# Reading an Antibody Interface, One Replacement at a Time

The target is an SCP2 domain-containing protein from *Triparma laevis*, and the binder is an antibody Fv with a heavy chain (HC) and a light chain (LC).

Target sequence (possibly one domain of the protein): MAQQLTTEEIFQHIEETVKSTPGLKKKFPGILVLKVSDSESSLTIDVPKLTTSRTPHPKPNLTITLSSSILLKIFNGTLKPQAAFMKKLIKIEGRLGLAMKFQGIVGEVRKRLKSRL

Starting binder: VH: DVQLQESGPSLVKPSQTLSLTCSVTGDSITSEPWSWIRKFPGNRLEYMGFVAIDGNSYYNPSLKSRISITRDTSKNQYYLDLNSVTTEDTATYYCANPPRDYWGQGTLVTVSA VL: DIVLTQSPATLSVTPGNSVSLSCRASQSINRGLHWYQQKSHESPRLLIKYASERASGIPSRFSGSGSGTDFTLSINSVETEDFGMYFCQQGYGNIRTFGGGTKLEIK

Backbone model:
């Protein structure tokens, strides 16, 4: 289902998922910062603490920079994170091992979105 | 430590272009969005626009026909150009990244004949 | 275009008393409302982000609340260094906008 979500709505769904999904600690053991390349928006996802912040963390383990349209496609399921990486649609800085685990966050957020429909 | 500093003229004549420079140290100009904000004599703030990480610029609709925000990555600077100024453009101009609470000291620009 | 209306325009208070400042948005902005302080001859300073999260280094006497269209900044036991301008700002829309400001002054 290709639902039109704003960056703010996507961030809210991520925040809700992180708060309600302790199992994420095993799937993504680190601090992720998402930066939106065509806006002023960012999100820190501190998985070890199961918290989020709209202020970029000063020392994240991984930073992913992507446009708002790519963010939407990843979280609505029309683009897989691995495909976005291979097509150079996202910029990755930091620990590449954690980058391979980004799909774990995406999967849990999408699973929560489906359960609400 | 991130520091922002505005530079440019303090006096501009009506109908001319107001041009300001923001010099950024302590962070790459391409890793964050960077904004221009102005404060009018009556203490009203106006968000003018920003240059995004992708290098595109986005503007307050009230200024769209007159404003240009650009950056120069080799100098780690970004710029404000405001065309066709009037006395109503007299303000203190700030370069900023408000979510990170990064602000320049502000520069007063007076538009007067 | 998202309009933020702040009230009152001016608020006179004796140090030690508590105050509340109002910001109302013309449409729902969820929790995308931020508060800034600006003292004379200084740059703005971030106080509260996302309606209720205090920025780093901000004293606990400052707190924020609200969501949707109605937001409040509360200052418990105002201190002399708190006098100045207070602005709300929305970061929900395509471009940020500021409210008109509230001047907090000594009574």
């Amino acid at each position: 289902m290709a639902q039109q979500l704003t960056t703010e709505e996507i961030f809210q769904h991520i925040e809700e998922t992180v708060k309600s999904t302790p199992g994420l600690k095993k799937k993504f053991p680190g601090i992720l910062v998402l930066k939106v390349s065509d806006s002023e928006s960012s999100l820190t996802i501190d998985v070890p603490k199961l918290t989020t912040s709209r202020t970029p963390h000063p020392k994240p383990n991984l930073t992913i920079t992507l446009s708002s349209s790519i963010l939407l496609k990843i979280f609505n399921g029309t683009l897989k994170p691995q495909a976005a990486f291979m097509k150079k649609l996202i910029k990755i800085e930091g620990r590449l091992g954690l980058a391979m685990k980004f799909q774990g966050i995406v999967g849990e957020v999408r699973k929560r979105l489906k359960s609400r429909l | 430590d991130v520091q922002l500093q505005e530079s440019g003229p303090s006096l501009v004549k009506p109908s001319q272009t107001l041009s300001l420079t923001c010099s950024v140290t302590g962070d790459s100009i391409t890793s964050e969005p960077w904004s221009w904000i102005r404060k009018f004599p009556g203490n009203r703030l106006e968000y003018m626009g920003f240059v995004a990480i992708d290098g595109n610029s986005y503007y307050n609709p009230s200024l769209k026909s007159r404003i240009s925000i650009t950056r120069d990555t080799s100098k780690n600077q970004y710029y404000l150009d405001l065309n066709s100024v009037t006395t109503e453009d007299t303000a203190t101009y700030y370069c900023a990244n408000p979510p990170r609470d990064y602000w320049g000291q502000g520069t007063l620009v007076t538009v007067s004949a | 275009d998202i309009v933020l209306t702040q009230s009152p325009a001016t608020l006179s208070v004796t140090p030690g008393n508590s105050v509340s400042l109002s910001c109302r948005a013309s449409q729902s902005i969820n929790r995308g409302l931020h508060w800034y302080q600006q003292k004379s001859h200084e740059s703005p300073r971030l106080l509260i982000k996302y309606a209720s999260e205090r920025a780093s280094g901000i004293p606990s006497r400052f707190s924020g609340s609200g969501s949707g269209t109605d937001f409040t900044l509360s200052i418990n036991s105002v201190e002399t260094e708190d006098f100045g301008m207070y602005f709300c700002q929305q970061g929900y829309g395509n471009i940020r906008t500021f409210g008109g400001g509230t001047k907090l002054e000594i009574k």

Nothing here was measured: every structure is computed, and every effect on binding is a judgment drawn from how a structure prediction model rated the interface. Residues are numbered sequentially along each chain; those marked HC or LC belong to the binder, and the rest to the target.

## Around K35, E40 and P56

Begin with two arginines. HC R100, in CDR-H3, packs against target P56 but also sits near K35, a like charge. LC R96, in CDR-L3, packs on target E40 and forms a salt bridge with it. Now make both tyrosine. I hope you don't mind my asking, but does HC R100Y/LC R96Y reduce how well the binder holds onto the target?

Result: Yes, the predicted hold is greatly reduced, and the starting design remains the current lead. The model finds no reliable placement for either tyrosine, so there are no new contacts to compare. One likely factor is charge: tyrosine can't replace the salt bridge that R96 makes with E40. Since the two replacements came together, their shares of the loss can't be separated.

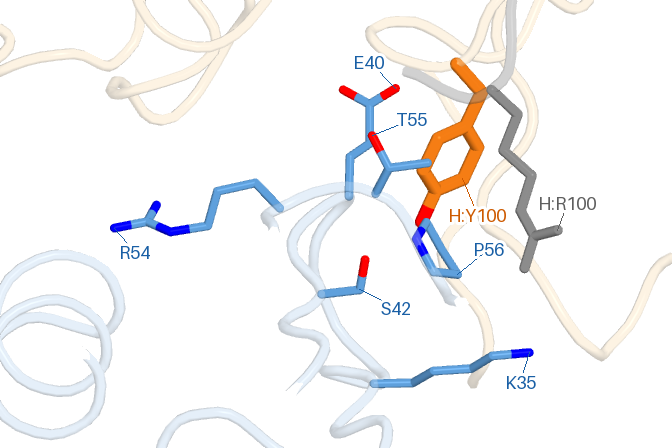
Close-up of HC R100Y, laid onto the earlier design's pose, with the old side chain gray, the new one orange and target residues K35, E40, S42, R54, T55 and P56 blue. In every panel, a dashed line is a polar contact in that particular model; the description keeps to bonds found in a majority of the models.

Next, CDR-H1. HC P33 is a compact residue resting against target E40, and the replacement is leucine, which is larger and more flexible. Could you describe how the HC P33L mutant fares against the target compared with the current lead?

Result: It is predicted to fare far worse, so P33 stays. Again the model can't place the new side chain with any confidence. Leucine's extra bulk may be more than this spot beside E40 can take.

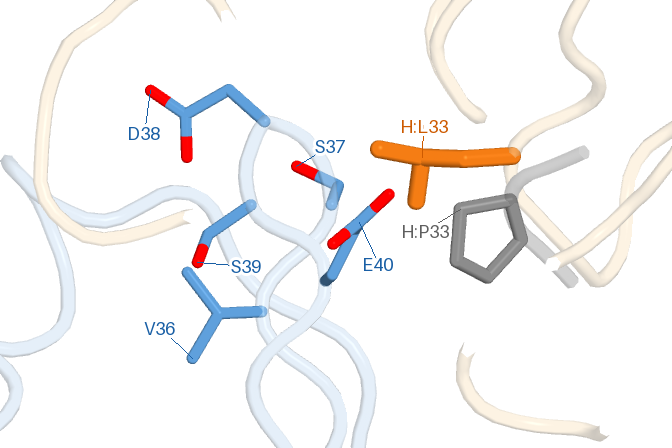
Close-up of HC P33L, with target residues V36, S37, D38, S39 and E40.

## The light chain at R54

Cross to the light chain. LC Y50, in CDR-L2, lies against target R54. Suppose someone swapped in LC Y50Q, trading an aromatic ring for a smaller, polar amide. Would that be an upgrade for binding?

Result: Yes, a predicted upgrade, and Q50 joins the current lead. What does Q50 touch? The same R54, in the same general way. The contacts therefore don't explain the gain, although a polar side chain is a reasonable neighbor for a charged arginine.

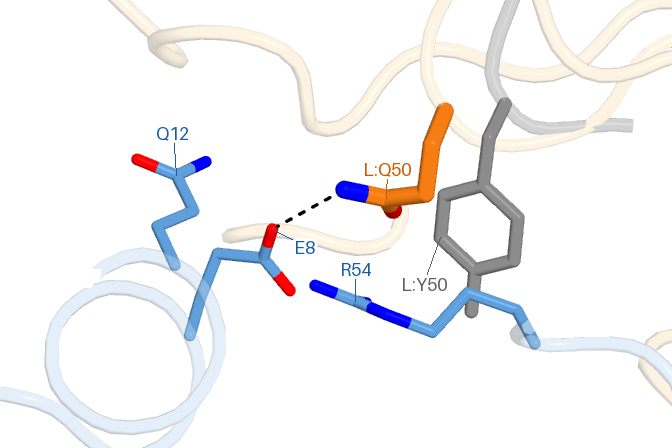
Close-up of LC Y50Q, with target residues E8, Q12 and R54.

## CDR-H2 along D38, S39 and E40

Two small heavy-chain residues come next. HC S35, in CDR-H1, hydrogen-bonds to target E40; HC A52, in CDR-H2, packs on D38. The mutant makes the first smaller still and the second larger. Tell me if HC S35G/A52V compromises binding.

Result: Yes, binding is predicted to be badly compromised, and the current lead is unchanged. G35 has no side chain to hold E40 and keeps no lasting contact. V52 actually touches more of the target, reaching S37, D38 and S39, yet the whole pose shifts and HC F50 loses its packing on S39. Perhaps valine's added bulk pushes the chains out of register, but the lost serine may matter as much; this pair can't tell us.

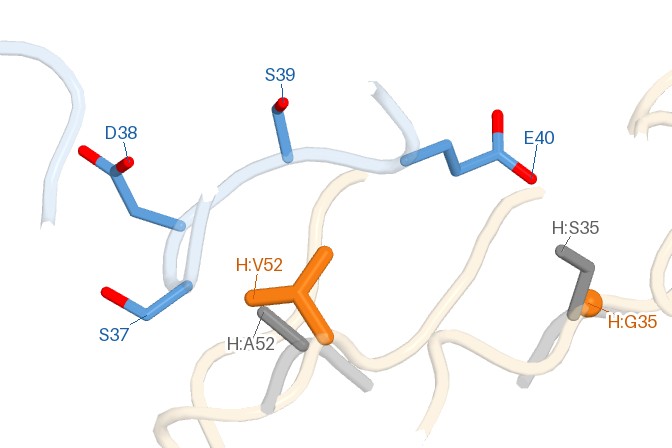
Close-up of HC A52V and S35G, with target residues S37, D38, S39 and E40.

Stay in CDR-H2. HC F50 packs on target S39 and E40, while HC P98, in CDR-H3, only grazes E40. Replace the first with a larger aromatic and the second with leucine. Should HC F50W/P98L go into the affinity-maturation round?

Result: Optional; predicted binding is about the same, and neither replacement is carried forward. W50 keeps S39 and E40 and adds D38. L98 still only grazes E40, HC P99 picks up packing on P56, and HC Y58 lets go of D38. One aromatic ring standing in for another may be why so little changes.

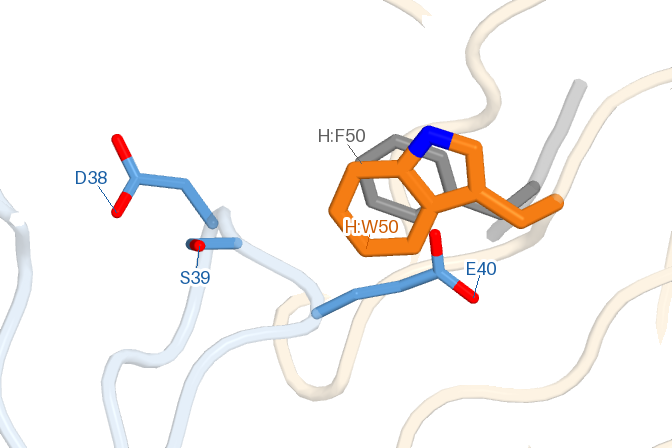
Close-up of HC F50W, with target residues D38, S39 and E40.

## From E8 to D38

What about binder positions that do nothing visible? LC G32, in CDR-L1, and LC G91, in CDR-L3, are glycines with no lasting contact to the target. The mutant gives one a methyl group and the other a full aromatic ring. I only have budget for variants that improve binding. Does LC G32A/G91Y qualify?

Result: It qualifies; binding is predicted to go up, and both replacements enter the current lead. A32 and Y91 now each pack on target E8, and LC Q50, carried from before, gains a hydrogen bond to E15. The likely reason is simple: side chains now fill space where glycine offered none. How the credit divides is not yet clear.

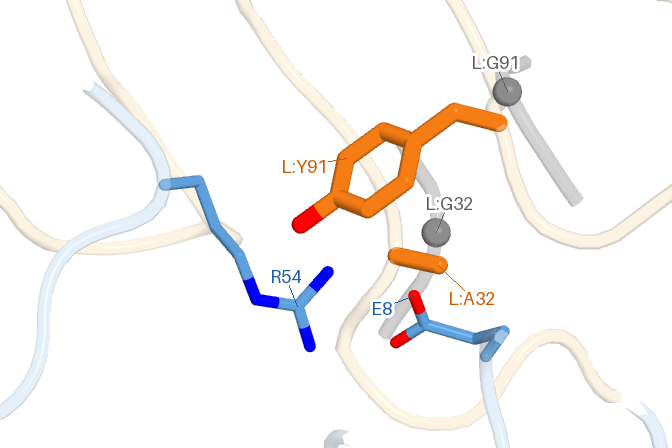
Close-up of LC G91Y and G32A, with target residues E8 and R54.

Back to HC A52, which packs on target D38. Here it changes alone, to asparagine, which is larger and polar. I hope you don't mind my asking, but does HC A52N reduce how well the binder holds on?

Result: Yes, the modelled hold is much reduced, and A52 stays. The model offers no trustworthy position for N52, so its contacts can't be read. Size is the natural suspicion, since valine, also larger than alanine, did badly here too, though in company.

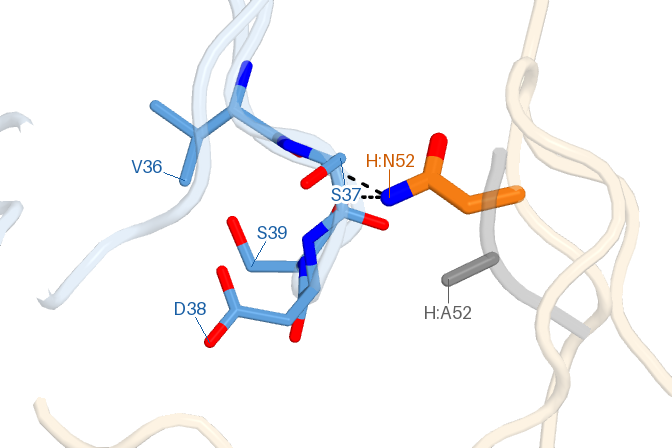
Close-up of HC A52N, with target residues V36, S37, D38 and S39.

Now a pair spanning both chains. HC R100 still packs on target P56 with K35's like charge nearby, and LC A32 packs on E8. Phenylalanine removes the charge from the first; tyrosine enlarges the second. How does the HC R100F/LC A32Y mutant fare beside the current lead?

Result: It is expected to fare worse, and the current lead holds its place. Does that match the contacts? Not obviously. F100 keeps P56, and Y32 both packs on and hydrogen-bonds to E8 and R54. HC Y58 gains a hydrogen bond to the backbone of D38, and LC K49 packs on T55. On the other side of the ledger, K49 loses its hydrogen bond to S53, and LC Q50 loses the one to E15. Those losses may count for more than the gains, but the contacts don't settle it.

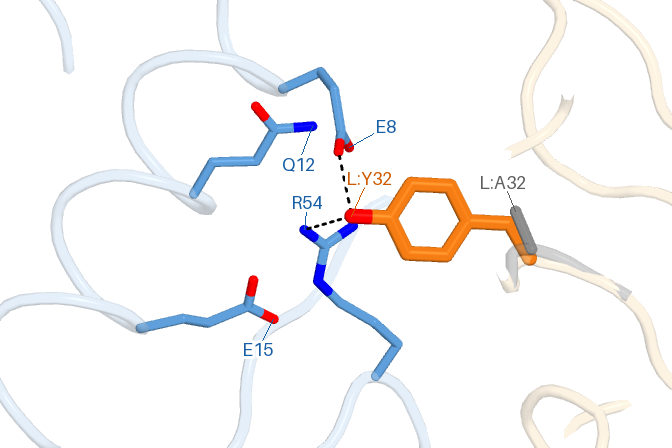
Close-up of LC A32Y, with the old binder laid onto the new pose and target residues E8, Q12, E15 and R54.

## The S37 to D38 turn and the K35 end

HC F50 packs on target S39 and E40. HC D54 packs on S37 and D38, and its backbone hydrogen-bonds with the backbone of S37. Suppose someone swapped in HC F50Q/D54G. Would that be an upgrade for binding?

Result: No, a steep predicted downgrade, and both original residues remain. Neither new residue has a dependable modelled position. Glutamine lacks the aromatic ring that phenylalanine and tryptophan share, which may be part of the trouble. Glycine gives up a side chain as well, so the blame stays shared.

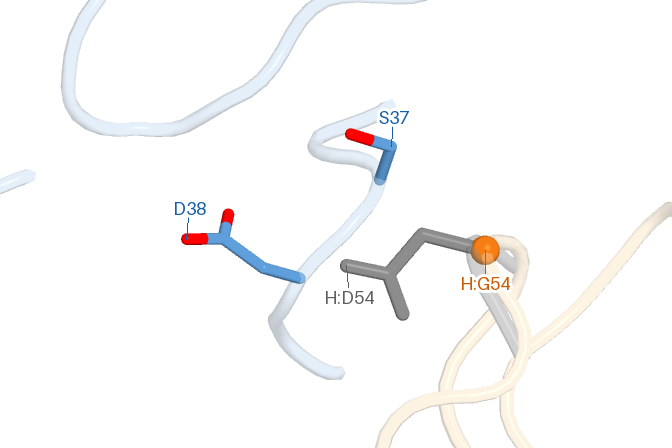
Close-up of HC D54G, laid onto the earlier design's pose, with target residues S37 and D38.

Consider charge at the edge. HC S31, in CDR-H1, uses its backbone to hydrogen-bond to target K35, and HC Y58, in CDR-H2, packs on D38. The replacements are an acid and a base. Tell me if HC S31E/Y58R compromises binding.

Result: No, binding is predicted to stay intact, at about the same level, so the mutant is not carried forward. E31 keeps the backbone bond to K35 and gains a salt bridge with K91, but it also sits near E93, a like charge. R58 hydrogen-bonds to the backbone of D38. At position 31, attraction and repulsion may roughly cancel.

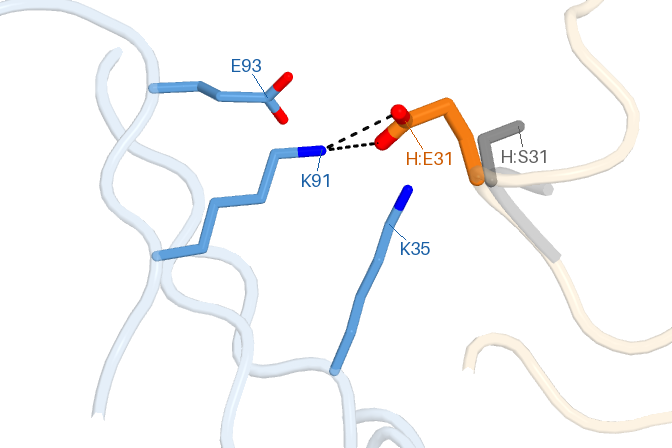
Close-up of HC S31E, with target residues K35, K91 and E93.

## HC 58 and LC 91

HC Y58 packs on target D38; LC Y91, carried in the current lead, packs on E8. The mutant shrinks the first to asparagine and returns the second to glycine. Should HC Y58N/LC Y91G go into the affinity-maturation round?

Result: No; it is predicted to weaken binding, and the current lead stands. N58 makes only marginal contact with D38, and G91 has no lasting contact at all. LC Q50 trades its hydrogen bond to E15 for one to R54. Losing the ring against E8 is a plausible cause, but which replacement does the harm? Two separate tests help.

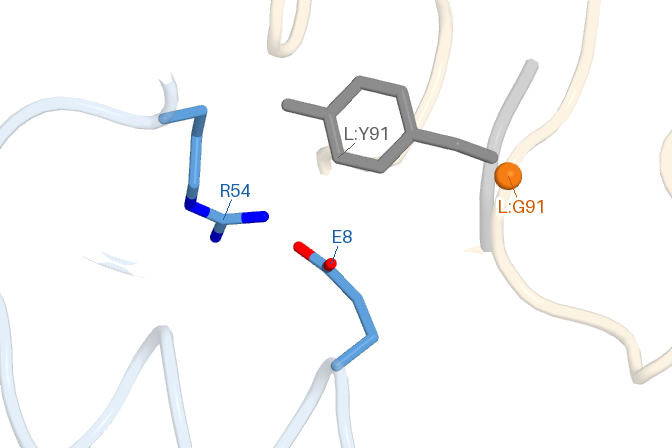
Close-up of LC Y91G, with target residues E8 and R54.

First, LC Y91 alone, the ring that packs on target E8, replaced by aspartate. I only have budget for variants that improve binding. Does LC Y91D qualify?

Result: It doesn't; binding is predicted to drop sharply, and Y91 stays. D91 keeps no lasting contact, and the hydrogen bond from LC Q50 to E15 disappears as well. Besides losing the ring, this mutant puts a negative charge in a neighborhood that already holds the acidic E8, a likely extra cost.

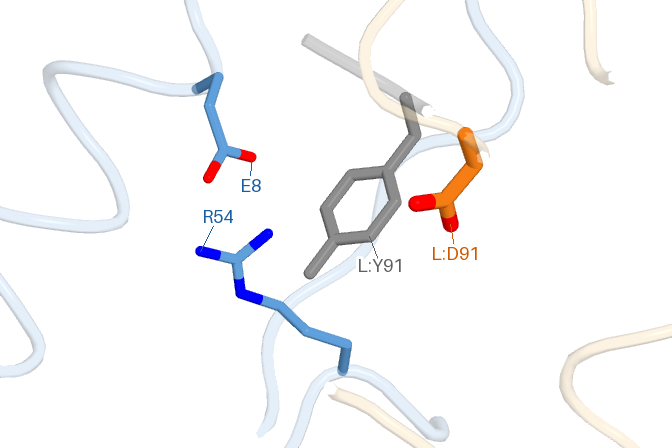
Close-up of LC Y91D, with target residues E8 and R54.

Then HC Y58 alone, packed on target D38 and replaced by asparagine. Does HC Y58N, by itself, reduce how well the binder holds on?

Result: No, the predicted hold is about the same, and the current lead keeps its tyrosine. N58 barely reaches D38, so this contact seems to contribute little. That points to LC Y91G as the main source of the earlier loss in the pair, unless the two replacements affect each other.

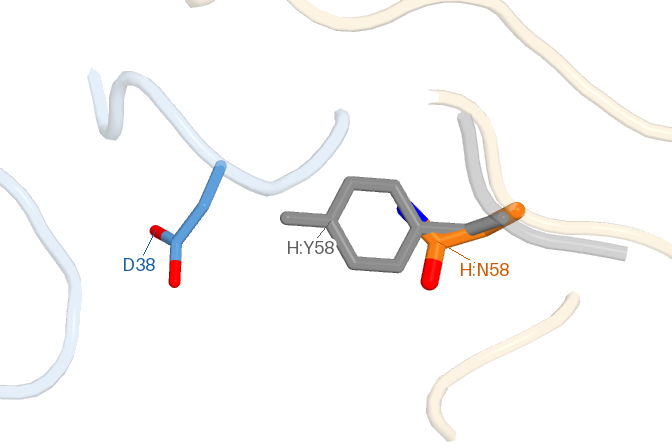
Close-up of HC Y58N, with target residue D38.

## CDR-H1, CDR-H3 and CDR-H2 together

Return to HC P33, packed on target E40, and this time make it smaller: alanine. With it, HC P98, which has no lasting contact in the current lead, becomes leucine. How would you describe the HC P33A/P98L mutant against the current lead?

Result: It is predicted to fare better, and both replacements are carried forward. A33 still packs on E40, while L98 just touches it. Around them, HC F50 adds packing on D38, HC P99 on P56 and LC Y92 on E9. A small residue at 33 may let the surrounding side chains settle closer, though P98L could share the credit.

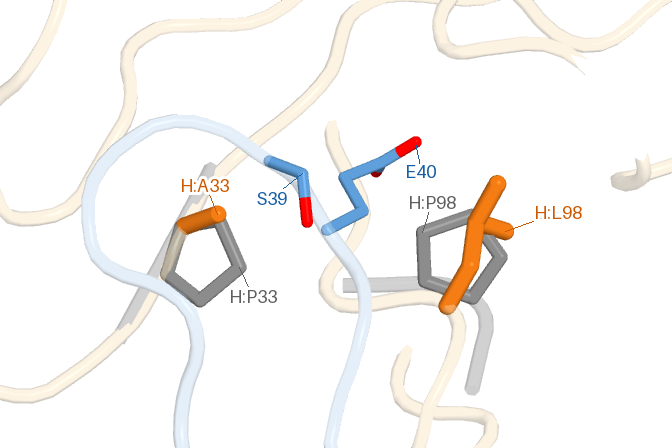
Close-up of HC P33A and P98L, with target residues S39 and E40.

The lead has changed, so an old question deserves another hearing. HC A52 packs on target D38. Suppose someone swapped in HC A52N now. Would that be an upgrade?

Result: No, once more a large predicted downgrade, and A52 stays. This time the contacts can be read. N52 packs on S37 and hydrogen-bonds to its backbone, and LC R96 gains a hydrogen bond to the backbone of E40. But HC I53 and HC D54 both lose their backbone pairing with S37, and D54 no longer packs on D38. The larger side chain probably disturbs its neighbors more than its own new bond repays.

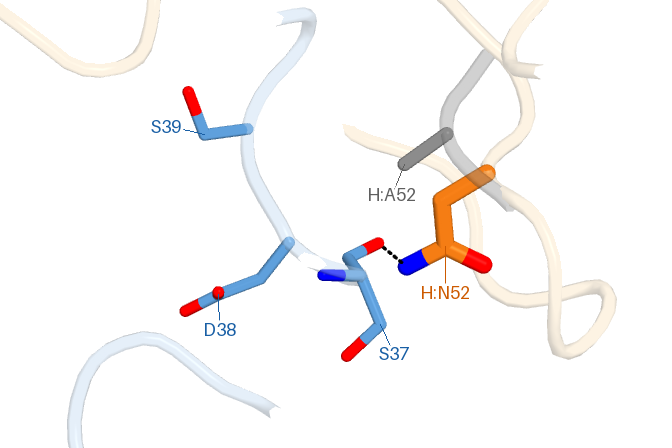
Close-up of HC A52N, with target residues S37, D38 and S39.

## The finished design

The best design overall is the lead that carries LC Y50Q, LC G32A/G91Y and HC P33A/P98L. It is predicted to bind far better than the starting design, with a confident modelled interface.

Final binder: VH: DVQLQESGPSLVKPSQTLSLTCSVTGDSITSEAWSWIRKFPGNRLEYMGFVAIDGNSYYNPSLKSRISITRDTSKNQYYLDLNSVTTEDTATYYCANLPRDYWGQGTLVTVSA VL: DIVLTQSPATLSVTPGNSVSLSCRASQSINRALHWYQQKSHESPRLLIKQASERASGIPSRFSGSGSGTDFTLSINSVETEDFGMYFCQQYYGNIRTFGGGTKLEIK

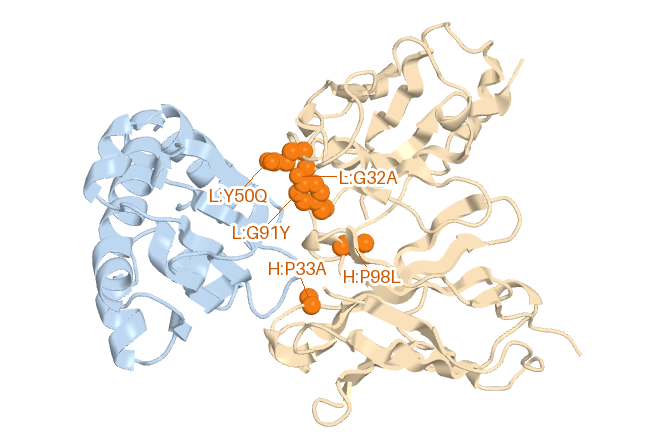
The whole final complex, with the target pale blue, the binder pale orange and the side chains that differ from the start shown as orange spheres.

## What this target wants from a binder

What do the predictions favor? On the heavy chain, a close fit along target residues S37 to E40. Position 52 should stay small: asparagine fails twice on its own, and valine fails in company. Position 33 also favors a compact residue, with alanine in the best design and leucine strongly disfavored. Position 50 appears to want an aromatic ring; tryptophan is tolerated and glutamine is not, though each was tried with a partner. Position 58 is forgiving, since asparagine alone costs almost nothing.

On the light chain, the predictions favor tyrosine at 91, packed on E8. Glycine there looks harmful and aspartate more so, which warns against adding acid beside E8. Glutamine at 50 is favored on its own evidence. Alanine at 32 suits the best design, but the larger tyrosine was tested only alongside HC R100F, so its verdict stays open.

Keep the charge pairs that match: HC E32 with K35, and LC R96 with E40. The first was never tested, and the second was changed only together with HC R100. That arginine remains a puzzle: it sits near the like charge of K35, yet both mutants that replaced it did worse, each time with a second change. Until it is tested alone, the cautious choice is to leave it in place.